Mutating a minibinder against a calponin-homology domain

The surface this binder covers is largely helical, with aromatic and aliphatic side chains bordered by charged ones. It belongs to a calponin-homology (CH) domain-containing protein from Bilateria. Nothing here was made or tested at the bench: structures and binding outcomes alike are computed.

Target: MLPRAWFLNILSFLFADERDRVQKKTFTKWVNKHLINAHRHVTDLYEDLRDGHNLISLLEVLSGETLPREKGRMRFHKLQNVQIALDFLRHRQVKLVNIRNDDIADGNPKLTLGLIWTIILHFQVSSSVSVGRGVVYGRYCNIVWLQPENPSYFESGHKTGH

Starting binder: MTRRERIEEIFLSAARRLRRRGGPRARALADQLEREFDEALASGENLGLPLTIFQAALVDDDDDDDDDDDEEEEFSDLFLELLDLL

Backbone model:
């Protein structure tokens, strides 16, 4: 009874993650290149950012600033630490559309990858603009981060559900 | 080679690798990448849009499971080298 359905579900699961594998691996390498300076390491990108500590440390390394963090291990503390990281990015004028602290604390793959990409764009591309290349990368990063399925909602903020 | 010349070489290599990968998505990404890179160079705009296309190319929708792991790693390493140059 259960063995046959279980077997079909296992096959479905094994083939579901193939399309993100290279992106996840690549972003993990980038994150770890910077986290070595904070004496931290990410083994599973979707699990190891959930408590917010590696995110905070990543942003400290990239910005040179010091951020507060909560030491507790409850979900409330994880949500607060992730929120600290998201608020830091918002303070730097990074627009974070549809990424909430619970998305990261729950290990959502798409939104975790989207957050890391937003961080890459801000710190790798915006720094280039600060040397007088003539384009405001901060605003460009916000525009580029928006996925094609959401371009019509950039200014209005309306959602139809999904 | 200069920093600018290496960046240009990386984008050209990425487009060539995408075309060798094959499939309609990979060809479309390669065309987009070359077009947006050329436009950014010609206009003096930043490389954010070409970089976003390069990042989207890390995800492969159109191939079966026969891709060479060494090719995937080489494409990933080009992307990471590009980030170091920016």
């Amino acid at each position: 009874m259960l063995p046959r359905a279980w077997f079909l579900n296992i096959l479905s699961f094994l083939f579901a993650d193939e399309r993100d594998r290279v992106q996840k691996k690549t972003f993990t390498k980038w994150v770890n290149k910077h986290l070595i300076n904070a004496h931290r390491h990410v083994t599973d990108l979707y699990e190891d950012l959930r408590d917010g500590h590696n995110l905070i440390s990543l942003l400290e390394v990239l910005s040179g600033e010091t951020l507060p963090r909560e030491k507790g291990r409850m979900r409330f503390h994880k949500l607060q630490n992730v929120q600290i990281a998201l608020d830091f990015l918002r303070h730097r004028q990074v627009k974070l559309v549809n990424i909430r602290n619970d998305d990261i604390a729950d290990g959502n793959p798409k939104l975790t990858l989207g957050l890391i990409w937003t961080i890459i764009l801000h710190f790798q591309v915006s720094s280039s603009v600060s040397v007088g290349r003539g384009v405001v990368y901060g605003r460009y990063c916000n525009i580029v981060w928006l996925q094609p399925e959401n371009p019509s909602y950039f200014e209005s903020g309306h959602k139809t559900g999904h | 080679m200069t920093r600018r010349e290496r960046i240009e070489e990386i984008f050209l290599s990425a487009a060539r690798r995408l075309r060798r990968r094959g499939g309609p998505r990979a060809r479309a990404l390669a065309d987009q990448l070359e077009r947006e890179f050329d436009e950014a160079l010609a206009s003096g705009e930043n490389l954010g849009l070409p970089l976003t296309i390069f990042q989207a190319a890390l995800v492969d929708d159109d191939d079966d499971d026969d891709d060479d792991d060494d090719e995937e790693e080489e494409f990933s390493d080009l992307f990471l080298e590009l980030l170091d140059l920016l």

The 86-residue starting design is the first lead, and it meets the target mainly through its third and fourth helices. Mutations are always in the binder, and the residues they contact belong to the target.

F79, in helix 4, rests on target T26 and W117, while L86, at the chain's end, grazes Q124 and V125. What is the binding outcome of F79M with L86F? Prediction: a large reduction. The binder shifts, F86 settles against Q124 and V125, and binder E36 and E39 pair with target R139. However, M79 loses W117 and binder L58 leaves T26. The aromatic contact with W117 may be hard to replace.

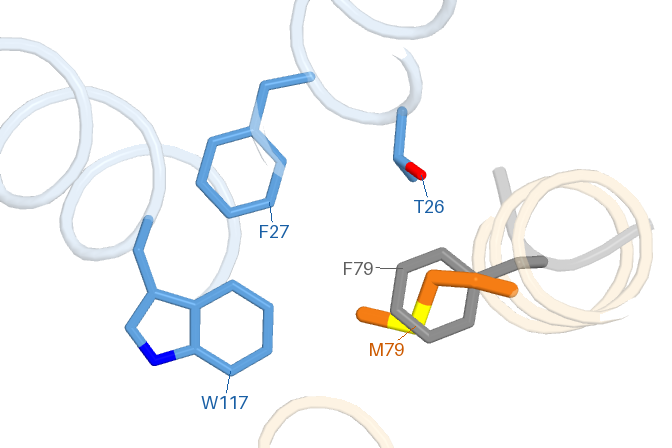
F79M near target T26, F27 and W117, with the old side chain gray, the new one orange and target residues blue. In every panel, a dashed line is a polar contact in that particular model; the text goes by what most predictions agree on, which may be fewer bonds.

In helix 4, D77 and D84 form salt bridges with target K29 and K33; L49, in helix 3, has no stable contact. Does the L49V, D77P, D84N mutant hold the target more tightly? Prediction: seemingly not; its grip loosens greatly. No reliable binding mode emerges. Both acidic partners for the lysines are gone, and proline probably disrupts the helix.

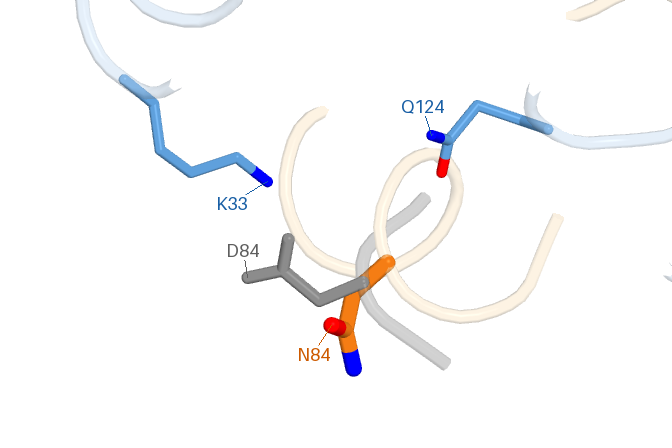
D84N, overlaid on the earlier pose, near target K33 and Q124.

S76, in helix 4, hydrogen-bonds to target T26, while R3, in helix 1, makes no lasting contact. Is R3W with S76H a downgrade from the current lead? Prediction: yes, a severe one. The binder's placement becomes uncertain. Histidine may be too bulky to reproduce serine's short hydrogen bond, though R3W could also contribute.

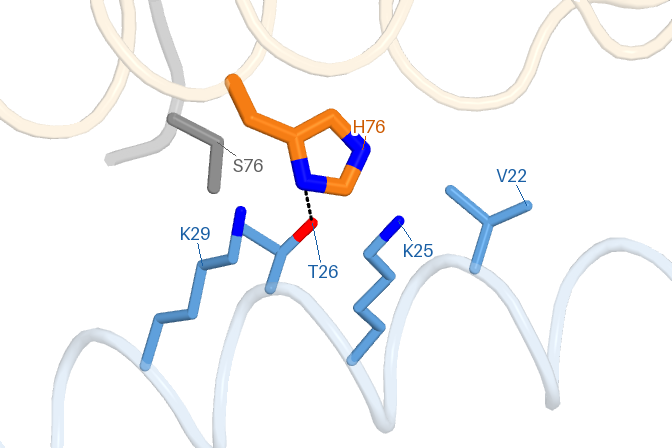
S76H near target V22, K25, T26 and K29.

Loop residues N46 and L47 have no regular target partner, and D65, also in a loop, lies near the like-charged target E18. Would N46K, L47Q and D65L make a stronger or weaker binder? Prediction: much weaker. No convincing complex forms. The contacts do not explain this, since removing a repulsion should, if anything, help.

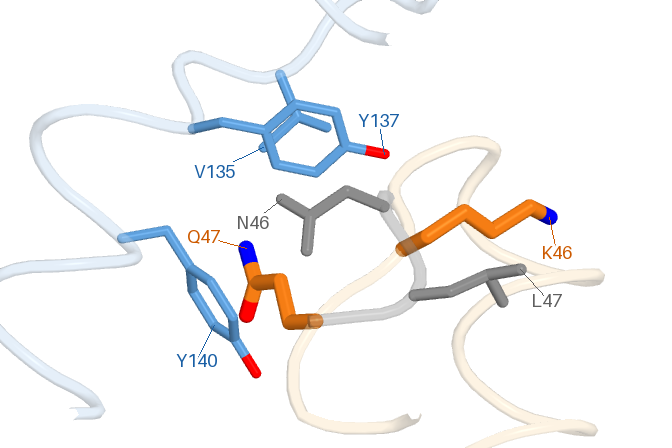
N46K and L47Q, overlaid on the earlier pose, near target V135, Y137 and Y140.

Q55, in helix 3, lies against target F27 and W117, loop residue D61 pairs with R19, and L83, in helix 4, touches W30, I120 and Q124. What do Q55N, D61S and L83M do to binding? Prediction: a reduction. In a shifted pose, N55 hydrogen-bonds to Q23 but loses F27, S61 only brushes R19, and M83 loses I120. The new hydrogen bond apparently cannot repay the lost packing and salt bridge.

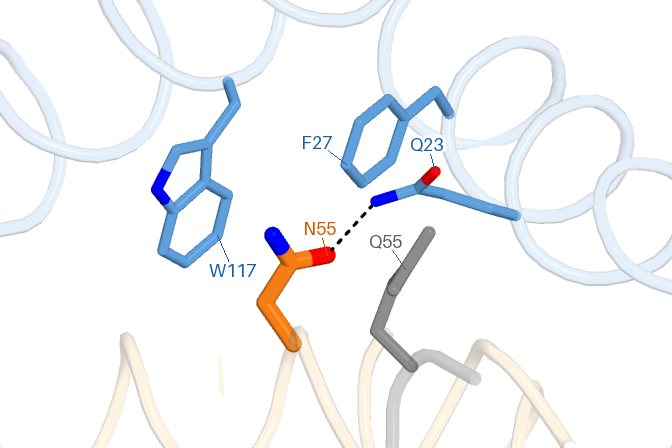
Q55N near target Q23, F27 and W117.

L51, in helix 3, leans on target W117, and L80, in helix 4, sits among T26, K29 and W30. Does L51I with L80A tighten the hold? Prediction: seemingly not; it slackens sharply. The complex has no dependable arrangement. Alanine probably leaves a gap, and isoleucine's branching near the backbone may fit W117 poorly.

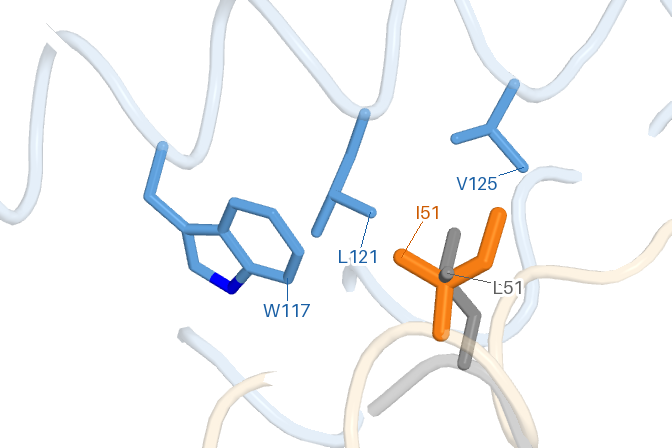
L51I near target W117, L121 and V125.

L80 and L83 share target W30 as a partner, while loop residue D60 skims R19. Should D60I, L80F and L83E count as a downgrade? Prediction: yes, a large one. The binder finds no clear position. Phenylalanine may crowd the site, and glutamate would bring a charge against nonpolar W30 and I120.

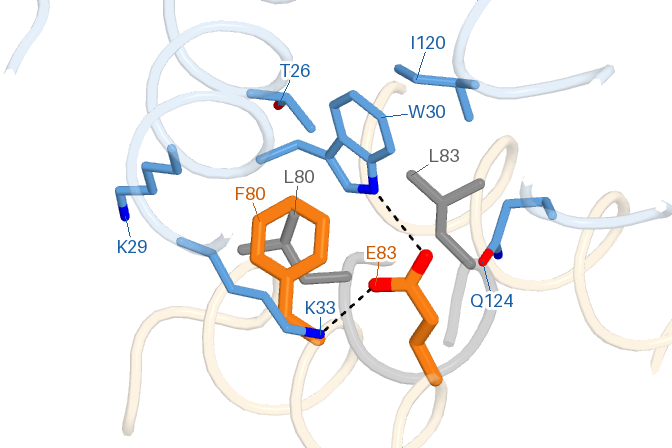
L80F and L83E near target T26, K29, W30, K33, I120 and Q124.

L58, in helix 3, contacts target Q23 and T26; E73 lightly touches K25 and K29; S76 bonds to T26. Is the L58Y, E73D, S76M mutant stronger or weaker? Prediction: far weaker. Its docking is unresolved. Larger side chains at 58 and 76 may crowd T26, and methionine cannot supply serine's hydroxyl.

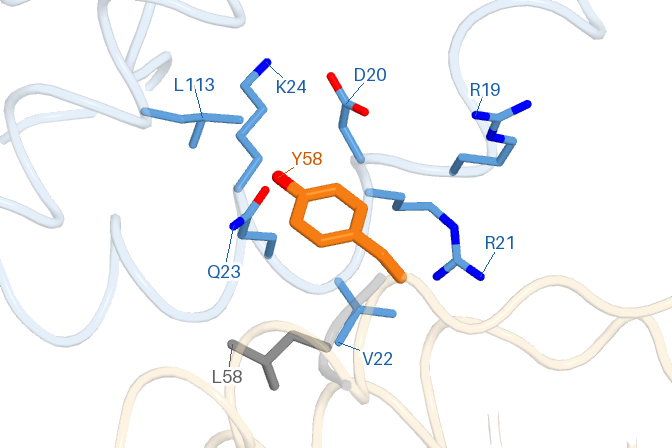
L58Y, overlaid on the earlier pose, near target R19 through K24 and L113.

L58 and S76 both meet target T26, by packing and by hydrogen bonding respectively. What is the outcome of L58F with S76E? Prediction: a steep reduction in binding. E76 forms salt bridges with K25 and K29, but the binder moves, F58 has no stable contact, and the binder's D61 and D77 lose their bridges to R19 and K29. The new charge pairs seem to displace old ones at the expense of fit.

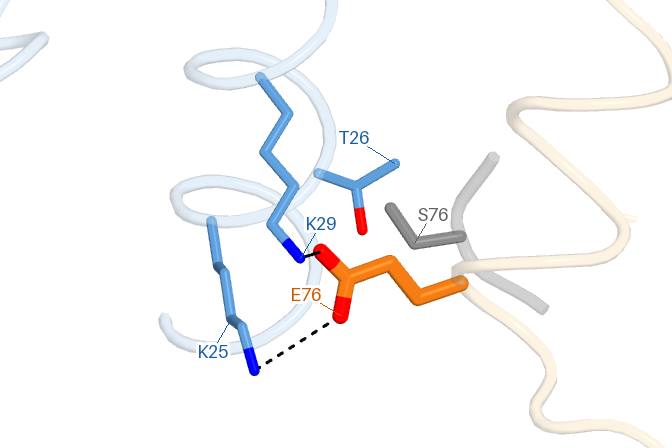
S76E near target K25, T26 and K29.

N46 has no settled contact, Q55 lies on target F27 and W117, and D77 pairs with K29. Does the N46H, Q55M, D77Y mutant grip more tightly? Prediction: seemingly not; it is much looser. In an altered pose, H46 reaches V125, V129, S130, V136 and Y137, and M55 adds L14. Yet Y77 only grazes K29, binder D61 loses target R19, and binder R25 approaches that same positive residue. Poorer charge matching may outweigh the extra packing.

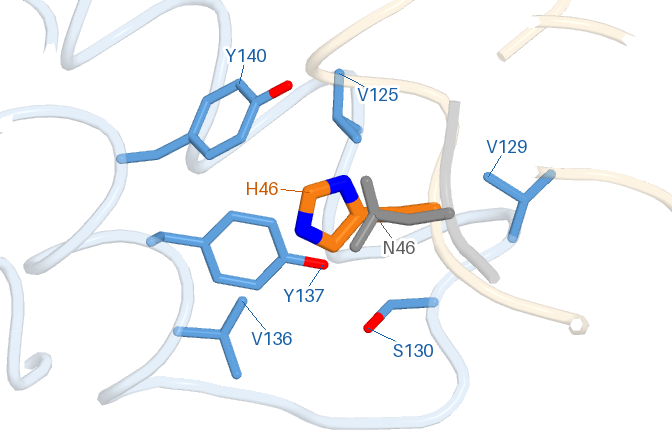
N46H near target V125, V129, S130, V136, Y137 and Y140, with the old binder overlaid on the new pose.

L51 and F79 both touch target W117, and L58 and F79 both touch T26. Are L51K, L58M and F79D together a downgrade? Prediction: yes, a major one. No trustworthy pose results. Charges at 51 and 79 would probably be costly to bury against the tryptophan.

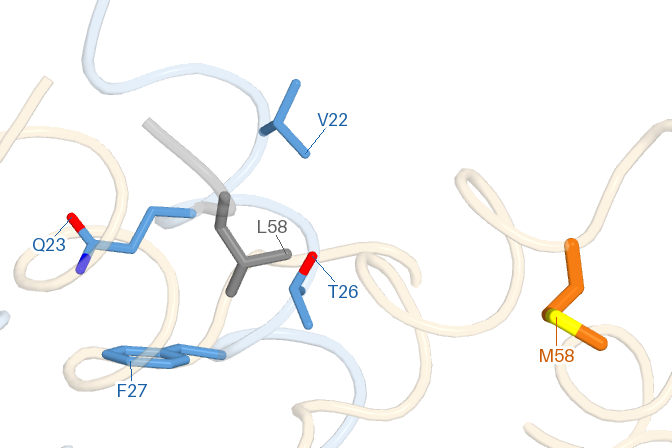
L58M, overlaid on the earlier pose, near target V22, Q23, T26 and F27.

Neither loop residue E45 nor G48, in helix 3, steadily touches the target; V59, just after that helix, rests on R19 and Q23. Would E45T, G48I and V59D give a stronger or weaker binder? Prediction: stronger. The pose adjusts, I48 packs against L121 and V125, and D59 hydrogen-bonds to the backbone of R21, V22 and Q23. T45 stays out of contact. The aspartate probably caps exposed amide groups near the start of the target helix. That and the new packing may outweigh its closeness to target D20 and the loss of binder D61's bridge to R19. All three mutations are carried forward in the current lead.

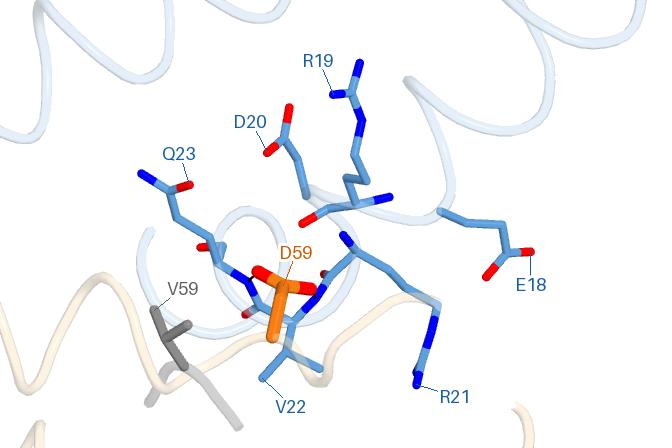
V59D near target E18 through Q23.

L41, in helix 2, has no consistent contact, D77 pairs with target K29, and L80 sits among T26, K29 and W30. How do L41I, D77L and L80R affect binding? Prediction: a large reduction. The binder cannot be placed with confidence. Removing an acid and adding arginine beside K29 likely turns attraction into repulsion.

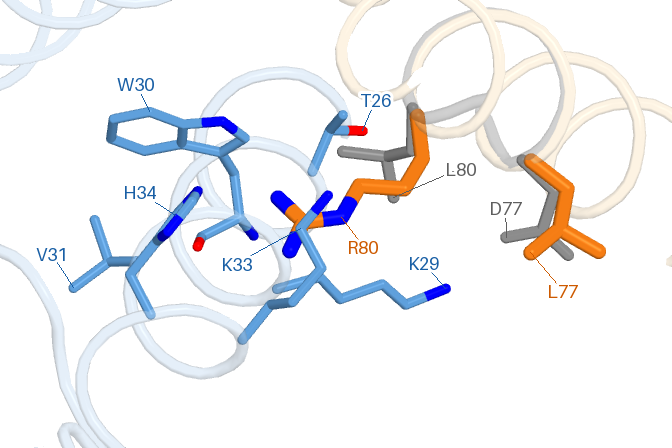
L80R and D77L, overlaid on the earlier pose, near target T26, K29, W30 and K33.

E8, in helix 1, and A56, in helix 3, make no persistent target contact. Does E8R with A56E hold on more tightly? Prediction: seemingly yes. The pose shifts, but neither new residue engages the target, so direct contacts do not explain the gain. Both mutations join the current lead.

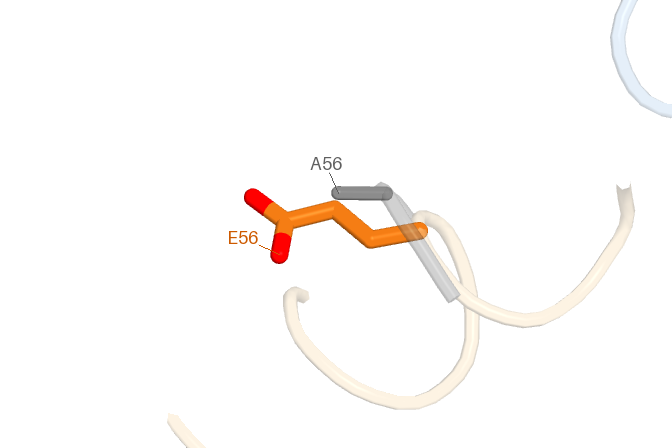
A56E, with no target residue close enough to be drawn.

D59 bonds to the target backbone at R21 through Q23, and L83 now rests on W30 and I120. Is D59V with L83Q a downgrade? Prediction: yes, a substantial one. V59 only skims R19 and Q23, and Q83 trades I120 for Q124. As the binder moves, its D60 gains a backbone hydrogen bond with R19 and its S76 packs closer, but its Q55, L58 and L80 each lose packing. Valine cannot cap a helix, which probably contributes.

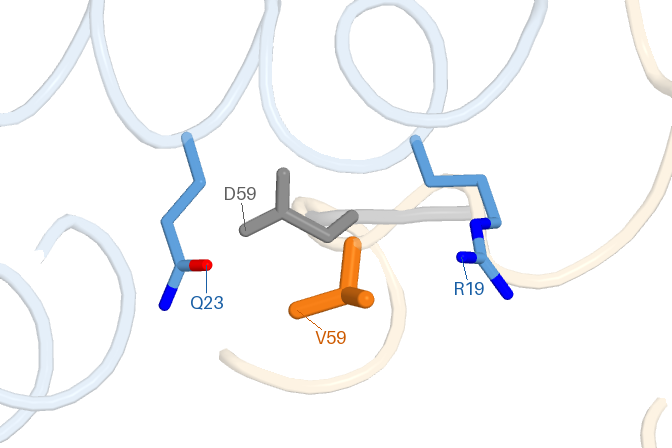
D59V near target R19 and Q23, with the old binder overlaid on the new pose.

In the current lead, R3 brushes target S128 and N46 lies against V129. Do R3T and N46D make it stronger or weaker? Prediction: much weaker. The pose changes, T3 loses contact, and D46 leaves V129 and just reaches W145, although binder D59 gains packing with Q23. A charge may suit this nonpolar edge poorly, but these small changes hardly explain so large a drop.

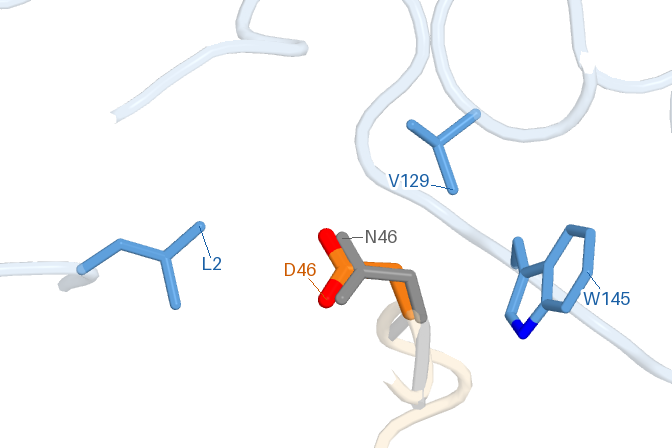
N46D near target L2, V129 and W145, with the old binder overlaid on the new pose.

N46 touches target V129, L58 fits against V22, Q23 and T26, and S76 bonds to T26. What follows from N46F, L58W and S76E? Prediction: a large reduction in binding. No credible pose is found. Crowding around T26 is plausible, as with the other bulky replacements at 58 and 76.

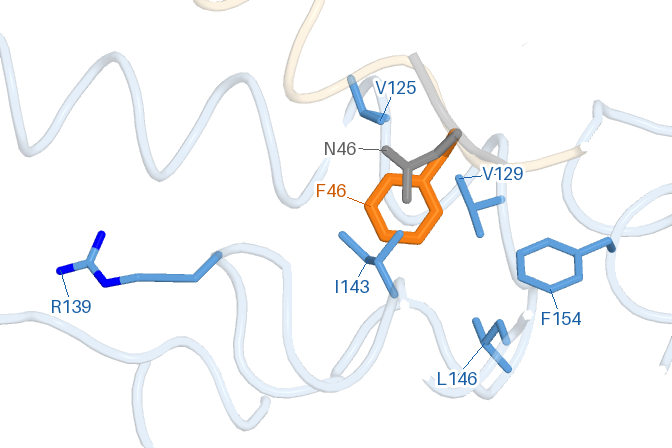
N46F, overlaid on the earlier pose, near target V125, V129, R139, I143, L146 and F154.

Q55 now hydrogen-bonds to target Q23 and touches F27 and W117, while D59 holds the backbone at R21 through Q23. Does Q55E with D59L bind more tightly? Prediction: seemingly not; its grip weakens greatly. In a shifted pose, E55 gains a salt bridge with R139 but loses F27, and binder E72 loses target R21. L59 packs against R19, V22 and Q23 without the backbone bonds, again suggesting that nonpolar contact cannot replace the cap.

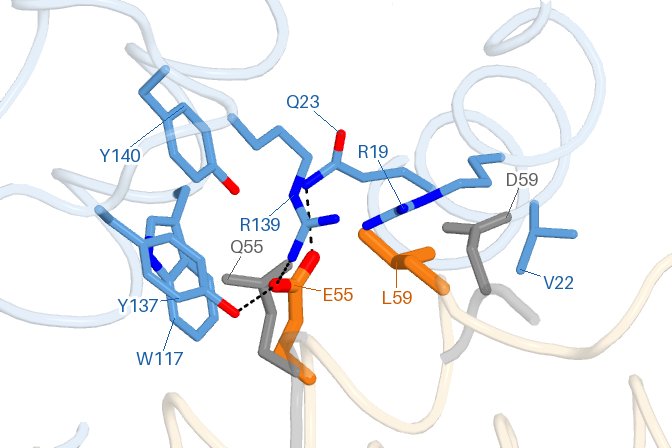
D59L and Q55E near target R19, V22, Q23, W117 and R139, with the old binder overlaid on the new pose.

The best design overall carries E8R, E45T, G48I, A56E and V59D. It is predicted to bind far better than the start, with a confidently modelled interface.

Final binder: MTRRERIREIFLSAARRLRRRGGPRARALADQLEREFDEALASGTNLILPLTIFQEALDDDDDDDDDDDDEEEEFSDLFLELLDLL

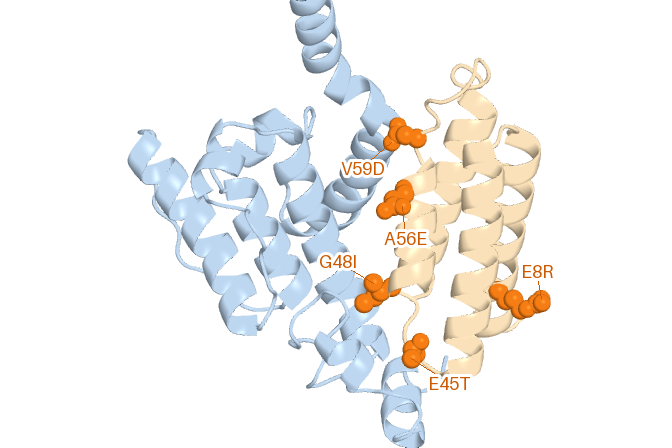
The final complex, with the target pale blue, the binder pale orange and the changed side chains as orange spheres.

Every mutant combines mutations, so no single residue's contribution is isolated. Still, the predictions favor a nonpolar core of binder L51, L58, F79, L80 and L83 over target T26, W30, W117 and I120, extended by I48 against V125. Around it they favor aspartate at binder position 59 for the target backbone at R21 through Q23, glutamine at 55 for Q23 and F27, a small hydroxyl side chain at 76 for T26, and asparagine at 46 beside V129. Acidic binder residues complete the rim: E72 for target R21, E73 and D77 for K29, and D84 for K33.

The predictions disfavor charges in the core, extra bulk at binder positions 58 and 76, resizing L80, a nonpolar residue in place of D59, and proline in helix 4. They also discourage gaining peripheral contacts at the cost of established packing and salt bridges.